Variants of a minibinder against a PSMD12/CSN4-like protein

The target is a PSMD12/CSN4-like N-terminal domain-containing protein from Eumetazoa.

Target sequence: MSLAMADSGDGKIVKMEVDYSPVVDQRLPESRKMAEEGKLQEAIDNLLSLEKQTRTASDMVSTSRILVGIVQICFEAKDWDALNENIIIMTKRRSQLKQAVAKMVQQCCEYGKKVRNLTVSKR

Starting minibinder: PHHKQIFALFDRAFNEFERFLKENTFSSLEEAKAAALELFKRVVSEVFDLLLDDDDDEDDKDSLRFLRDQIIKIWHKIAVEILEALQ

The predicted pose of the binder on its target:
């Protein structure tokens, strides 16, 4: 399962963490389906459990994908309370990866523009 | 109630920027960019000052300060792109 800090046997220190990309590839659609079935908090919890693993492994790419994914399912469910609460929760996580938070903020800014445009366009 | 304001902040920042462009005249692009940055600092800090006051943990406050600064930075980047397109 985990290959973190594995010695390659050729005398080099391998700094490769476990590649979480396949796990995230599977978990994101699963959680999105749960959210579409009205199980938003269950979907968030499913993703947060994986986020803990990717954050602990310092997998910035996978962690970013999960933070963005949580924002996406909250926005699509139109659950603004969940969206706002989870932005704060994810930002406050111990040893949270700063680049992952930045990617989350970028997505939130794009959604803020989208909500603004939809409101204006109905005039 | 304060965390509910974060998502609305992204929409409010855009509204404030549009209003700022309509109500002000700038002698240069660089002046406009600097004024937009000050606008976002004020708008975002109003919300985050309340969040920081509610939190007693200094590590949590540092995390919130990072979030605040990222929002300001990214909104300023978006504003710069808009200002350059208006040239």
């Amino acid at each position: 399962m985990s290959l973190a800090m594995a010695d390659s046997g050729d005398g080099k220190i391998v700094k490769m963490e476990v590649d979480y990309s396949p796990v995230v590839d599977q978990r994101l659609p699963e959680s999105r389906k749960m959210a579409e079935e009205g199980k938003l908090q269950e979907a968030i919890d499913n993703l947060l459990s994986l986020e803990k693993q990717t954050r602990t492994a310092s997998d910035m790419v996978s962690t970013s994908r999960i933070l963005v994914g949580i924002v996406q399912i909250c926005f699509e469910a139109k659950d603004w309370d969940a969206l706002n609460e989870n932005i704060i929760i994810m930002t406050k996580r111990r040893s949270q990866l700063k680049q992952a938070v930045a990617k989350m903020v970028q997505q939130c800014c794009e959604y803020g523009k989208k909500v603004r445009n939809l409101t204006v366009s109905k005039r | 109630p304060h965390h509910k304001q974060i998502f609305a902040l992204f929409d409010r920042a855009f509204n404030e920027f549009e209003r700022f462009l309509k109500e002000n005249t700038f002698s240069s692009l660089e002046e406009a960019k600097a004024a937009a940055l000050e606008l976002f600092k004020r708008v975002v800090s109003e919300v985050f000052d309340l969040l920081l006051d509610d939190d007693d943990d200094e590590d949590d406050k540092d995390s919130l300060r990072f979030l605040r600064d990222q929002i300001i930075k990214i909104w300023h980047k978006i504003a710069v792109e808009i200002l350059e397109a208006l040239q």

All structures and binding effects described here are computed, not measured.

The first candidate, Gln70Phe, underperforms in silico by a wide margin against the starting design, which is the reference until a candidate improves on it. In the binder's third helix, Gln70 rests against target Ala102 and Val105. The variant cannot be placed reliably on the target, so its contacts are unknown, though a rigid ring may fit poorly here.

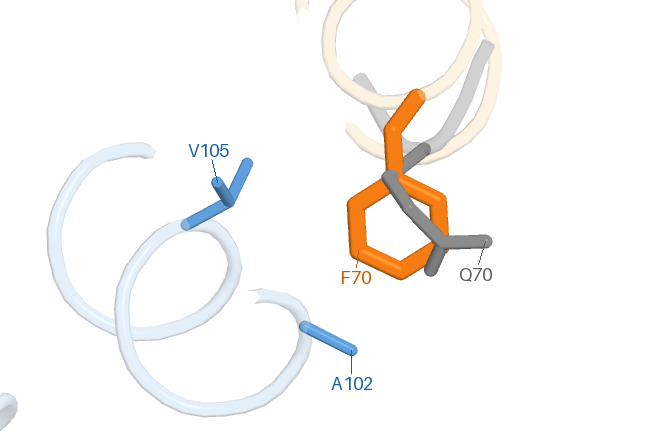
Gln70Phe near target Ala102 and Val105, with the old side chain gray, the new one orange and target residues blue. These views use one predicted model apiece and draw its polar contacts as dashes; the text goes by what most predictions agree on, which may be fewer bonds.

Lys4Glu with Gln70Gly gives a predicted loss. Position 4, in the binder's opening loop, only grazes the target with either charge. Glycine at 70 gives up the packing on target Ala102 and Val105 and may loosen the helix, making it the likelier cause, although neither mutation is tested alone.

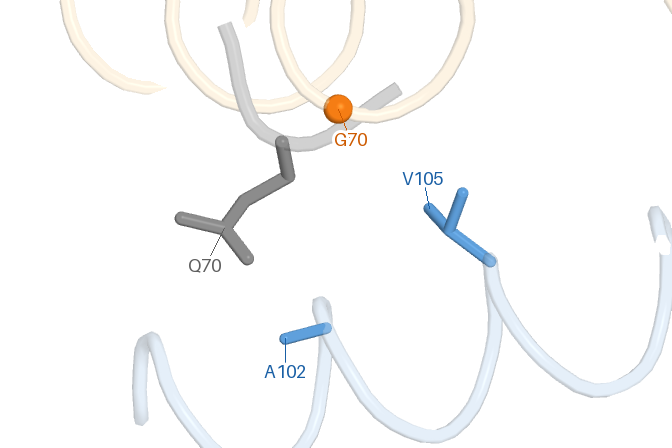
Gln70Gly beside target Ala102 and Val105.

Ile6Phe, in the first helix, brings a large predicted gain and is carried forward. Isoleucine lies against target Ile88, whereas phenylalanine reaches target Ile87, Cys108 and Cys109, and the backbone hydrogen bond to target Asn84 passes from binder position 7 to 6. Binder Phe10 also trades target Cys108 for Lys113 and Arg116. The larger ring probably covers this nonpolar patch more fully.

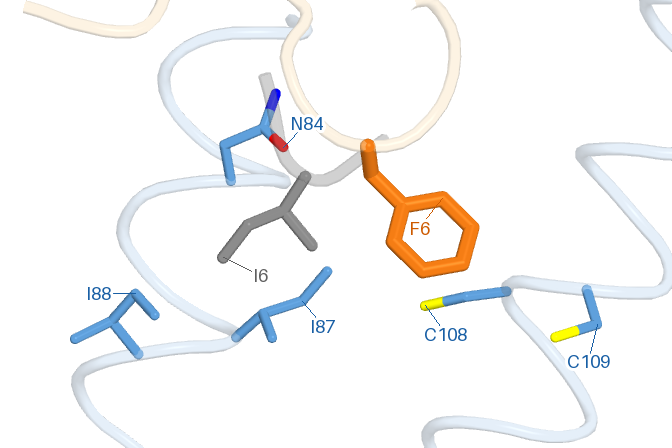
Ile6Phe among target Asn84, Ile87, Ile88, Cys108 and Cys109.

Pairing Phe7Met with Glu18Trp, both in the first helix, underperforms the new reference in silico. Phe7 nestles among target Phe75, Trp80, Leu83, Tyr111 and Gly112; methionine loses Leu83 and Tyr111 from that set and picks up target Arg116. Trp18 abandons a salt bridge to that arginine and only brushes target Leu118, while binder Phe14 and Asn15 lose the arginine too. Either reduced aromatic packing or the disrupted polar network could be responsible.

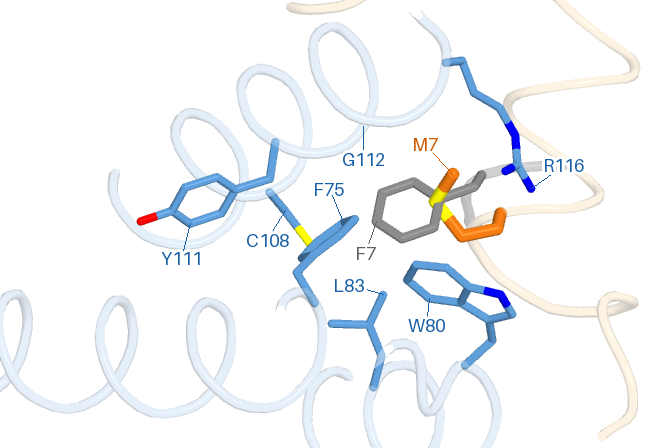
Phe7Met with target Phe75, Trp80, Leu83, Tyr111, Gly112 and Arg116.

Asp55Glu with Ile74Asn outperforms the reference in silico, and both mutations are kept. The longer acid at loop position 55 preserves the salt bridge to target Lys92. In the third helix, Asn74 still meets target Val105 and Cys109 but no longer Gln106, and binder Trp75 eases away from target Cys109. These contacts do not explain the gain, and neither mutation can take the credit alone.

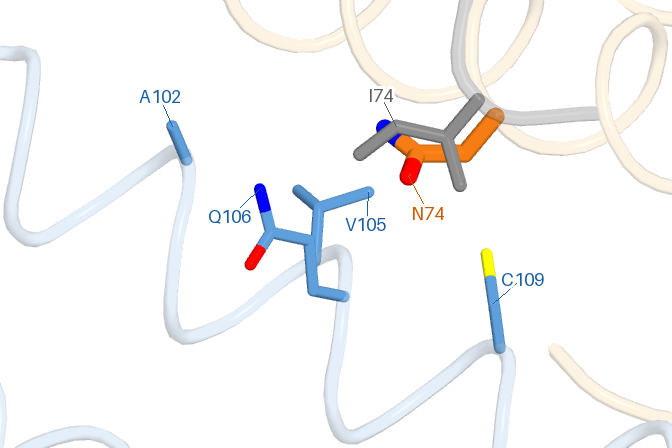
Ile74Asn facing target Ala102, Val105, Gln106 and Cys109.

Asp57Gln leaves the prediction about level and is not adopted. This loop aspartate forms a salt bridge with target Arg94, while glutamine finds no lasting partner. That ion pair seems to contribute little, as is common for charges on flexible loops.

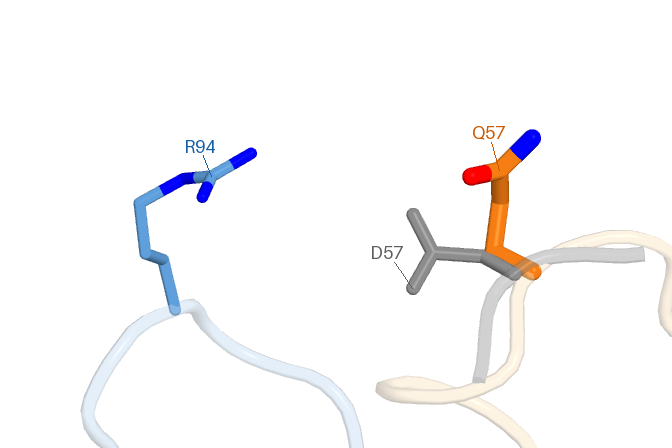
Asp57Gln near target Arg94.

His2Leu makes no appreciable difference in silico, so the reference stands. Neither side chain holds a contact with the target from the tip of the opening loop, which probably accounts for the tolerance.

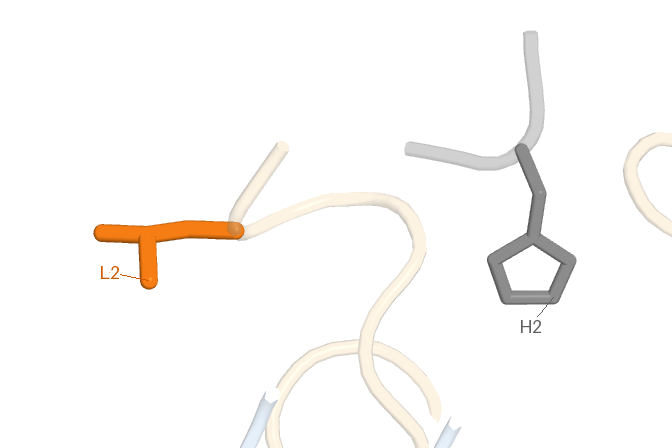
His2Leu, with the old binder laid onto the new pose and no target residue close enough to draw.

Combining Asp11Val and Gln70Met produces a large predicted loss. In the first helix, Asp11 forms a salt bridge with target Arg116, which valine exchanges for nonpolar contact with target Val115. Met70 keeps the same partners as glutamine. The binder shifts, taking its Phe6 off target Cys108 and its Phe7 off target Gly112. The missing charge is a plausible cause, but every candidate altering Gln70 has also fared worse, so the two effects cannot be separated.

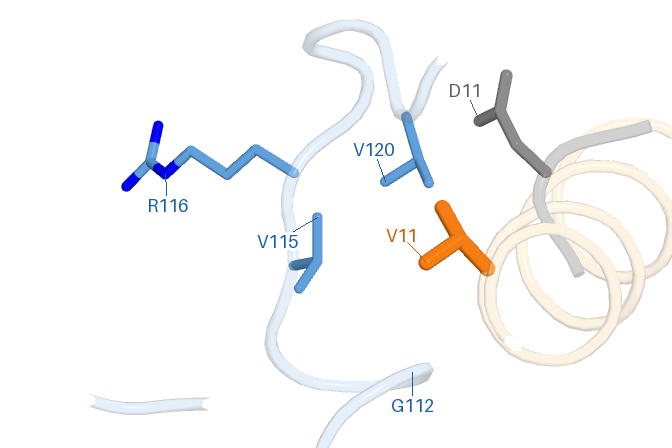
Asp11Val with target Gly112, Val115, Arg116 and Val120.

Gln5Ala with Phe10Met roughly matches the reference in silico, and neither is kept. Alanine in the opening loop drops a hydrogen bond to target Asp81. In the first helix, Phe10 spans target Gly112, Lys113, Arg116 and Leu118, of which methionine retains only Gly112. Unless the mutations offset each other, those lost contacts appear dispensable.

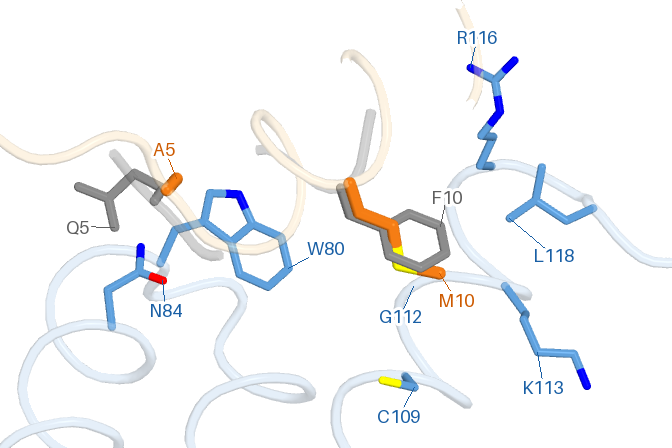
Phe10Met and Gln5Ala with target Trp80, Asn84, Gly112, Lys113, Arg116 and Leu118.

Phe6His underperforms in silico. The reference phenylalanine touches target Cys108 and has a backbone hydrogen bond to target Asn84; histidine keeps neither and merely skims target Trp80. The pose moves, with binder Phe10 sliding onto target Ile87, Cys108 and Cys109 and binder Phe7 leaving target Phe75. Taken with the isoleucine result, this suggests that position 6 needs both a broad ring and hydrophobic character.

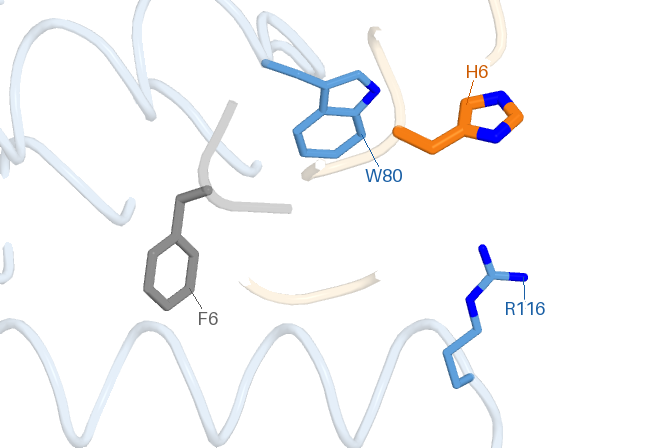
Phe6His with target Trp80 and Arg116, the old binder laid onto the new pose.

With Asp60Trp and Leu67Trp, both in the third helix, the predicted loss is large. Asp60 lies against target Lys92 and pairs with target Arg94, while Leu67 fits against target Ile87 and Thr91. No dependable bound arrangement emerges for the variant. Two bulky indoles may keep the helix from seating, though either might suffice.

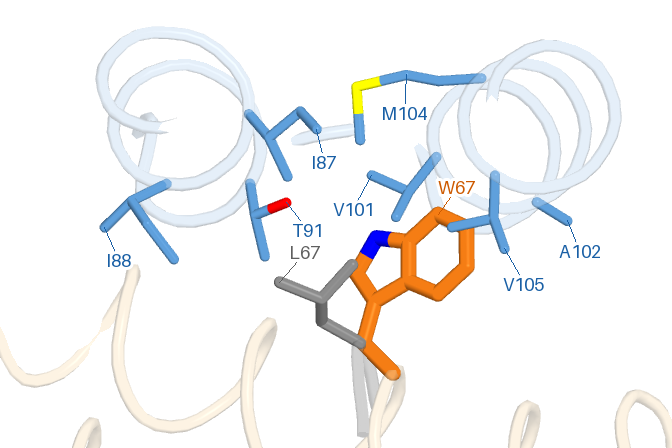
Leu67Trp laid onto the earlier design's pose, near target Ile87, Thr91, Val101, Met104 and Val105.

Phe66Trp, on the same helix, results in a predicted loss. Tryptophan keeps the contacts with target Lys98 and Val101 and adds target Ala102. However, binder Leu64, Gln70 and Asn74 lose their packing on target Lys92, Ala102 and Val105, respectively. The bigger ring seems to win its extra contact at its neighbours' expense.

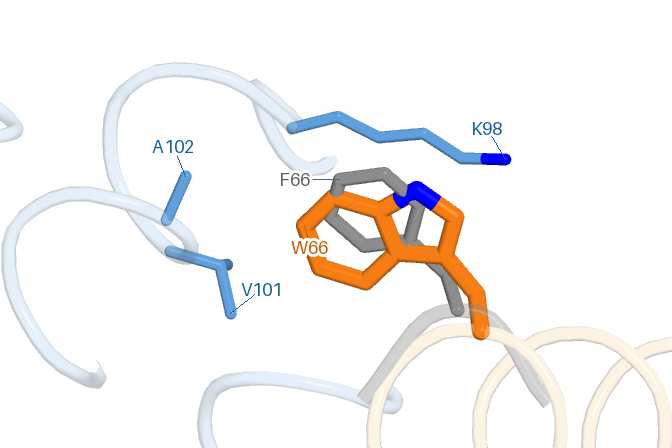
Phe66Trp against target Lys98, Val101 and Ala102.

Gln5Glu is about neutral in silico and is left out. The loop residue swaps its hydrogen bond to target Asp81 for contact with target Trp80 and Asn84. As with alanine here, that bond appears unimportant.

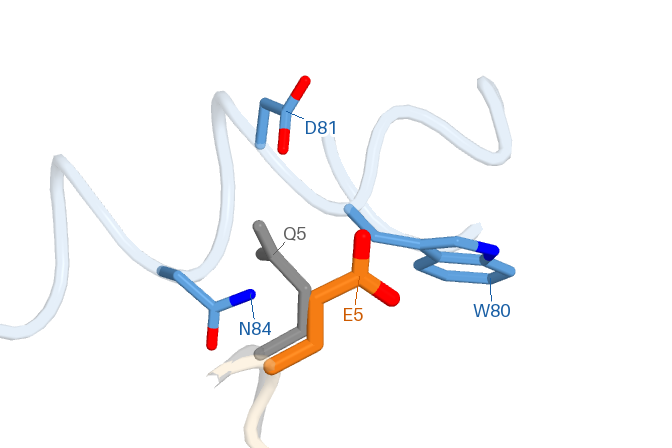
Gln5Glu near target Trp80, Asp81 and Asn84.

Lys4Leu yields a predicted gain and joins the reference. Lysine hardly reaches target Asn84, whereas leucine makes a backbone hydrogen bond to it and settles on target Ile87 and Ile88, although binder Leu64 loses the latter. A nonpolar side chain probably suits these isoleucines, which neither lysine nor the earlier glutamate engages.

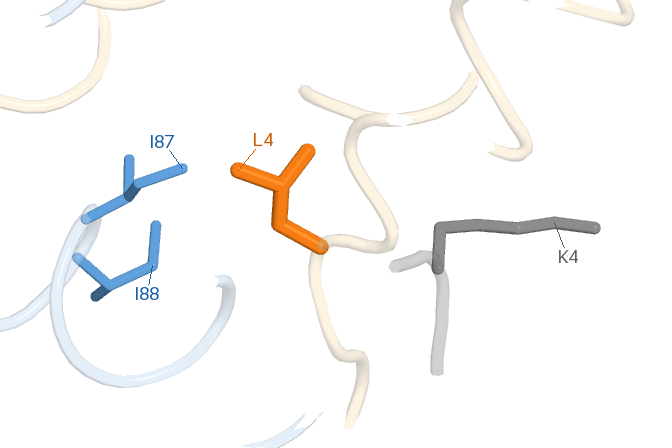
Lys4Leu beside target Ile87 and Ile88.

For Trp75Met, the prediction is essentially unchanged, and the reference stays. This third-helix tryptophan only grazes target Cys109, and methionine has no persistent contact. Binder Phe10 and Asn74 pick up target Cys109 and Gln106, respectively, without evident benefit. Position 75 looks peripheral.

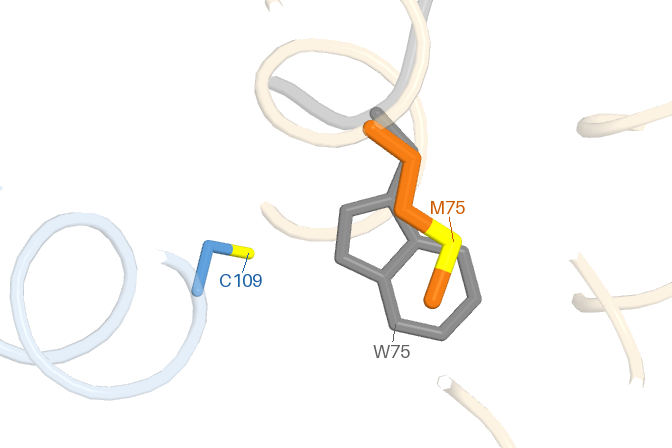
Trp75Met near target Cys109.

Phe14Pro together with Glu18Pro underperforms heavily in silico. Pro14 still touches target Arg116 but lacks the backbone hydrogen bond, and Pro18 loses the salt bridge to it. Binder Phe10 lets go of target Lys113 and Arg116, and new contacts from binder Ile78, Glu81 and Ile82 do not compensate. Proline has no amide hydrogen to donate, so distortion of the first helix is a likely contributor.

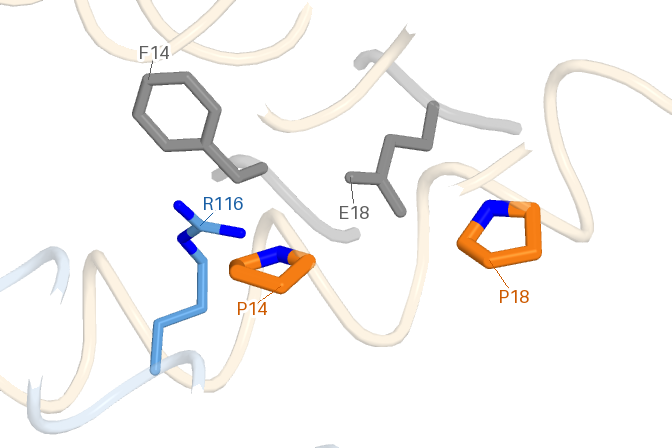
Phe14Pro and Glu18Pro beside target Arg116.

Phe10Tyr comes out about even in silico and is not retained. Both rings lie along target Gly112, Lys113 and Arg116, so the hydroxyl seems to be accommodated without adding anything.

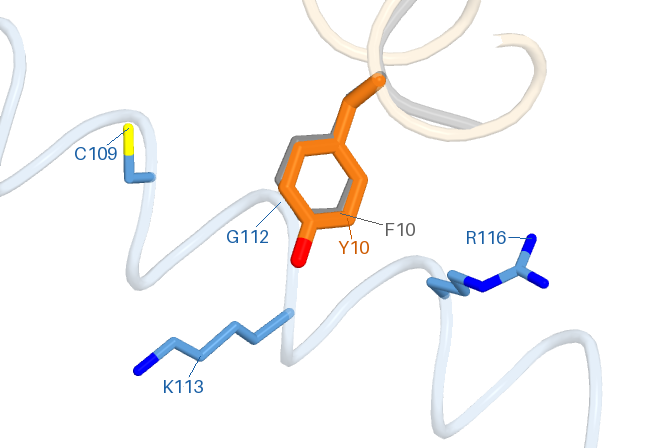
Phe10Tyr with target Cys109, Gly112, Lys113 and Arg116.

The best design overall carries Lys4Leu, Ile6Phe, Asp55Glu and Ile74Asn. It far outperforms the start in silico, and its interface is predicted with confidence.

Final minibinder: PHHLQFFALFDRAFNEFERFLKENTFSSLEEAKAAALELFKRVVSEVFDLLLDDEDDEDDKDSLRFLRDQIIKNWHKIAVEILEALQ

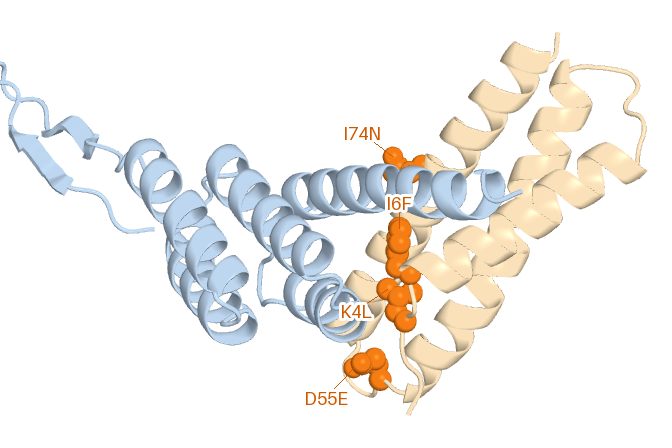
The whole final complex, with the target pale blue, the binder pale orange and side chains that differ from the start as orange spheres.

The predictions most clearly favor hydrophobic coverage of target Ile87, Ile88, Cys108 and Cys109, supplied by phenylalanine at binder position 6 and leucine at 4, each with a backbone hydrogen bond to target Asn84. On the weaker evidence of paired mutations, they also favor aromatic Phe7 against target Phe75, Trp80 and Tyr111, and an intact first helix that surrounds target Arg116 with binder Asp11, Phe14, Asn15 and Glu18. Along the binder's third helix, they favor keeping Phe66, Leu67 and Gln70, while Asn74 is supported only in combination with Glu55, the acid facing target Lys92. Binder positions 2, 5, 10, 57 and 75 tolerate the substitutions tried. The changes to avoid are a polar ring at 6 and bulkier aromatics at 66 or 70, and probably also tryptophans at 60 and 67, prolines in the first helix and removal of the acids around target Arg116.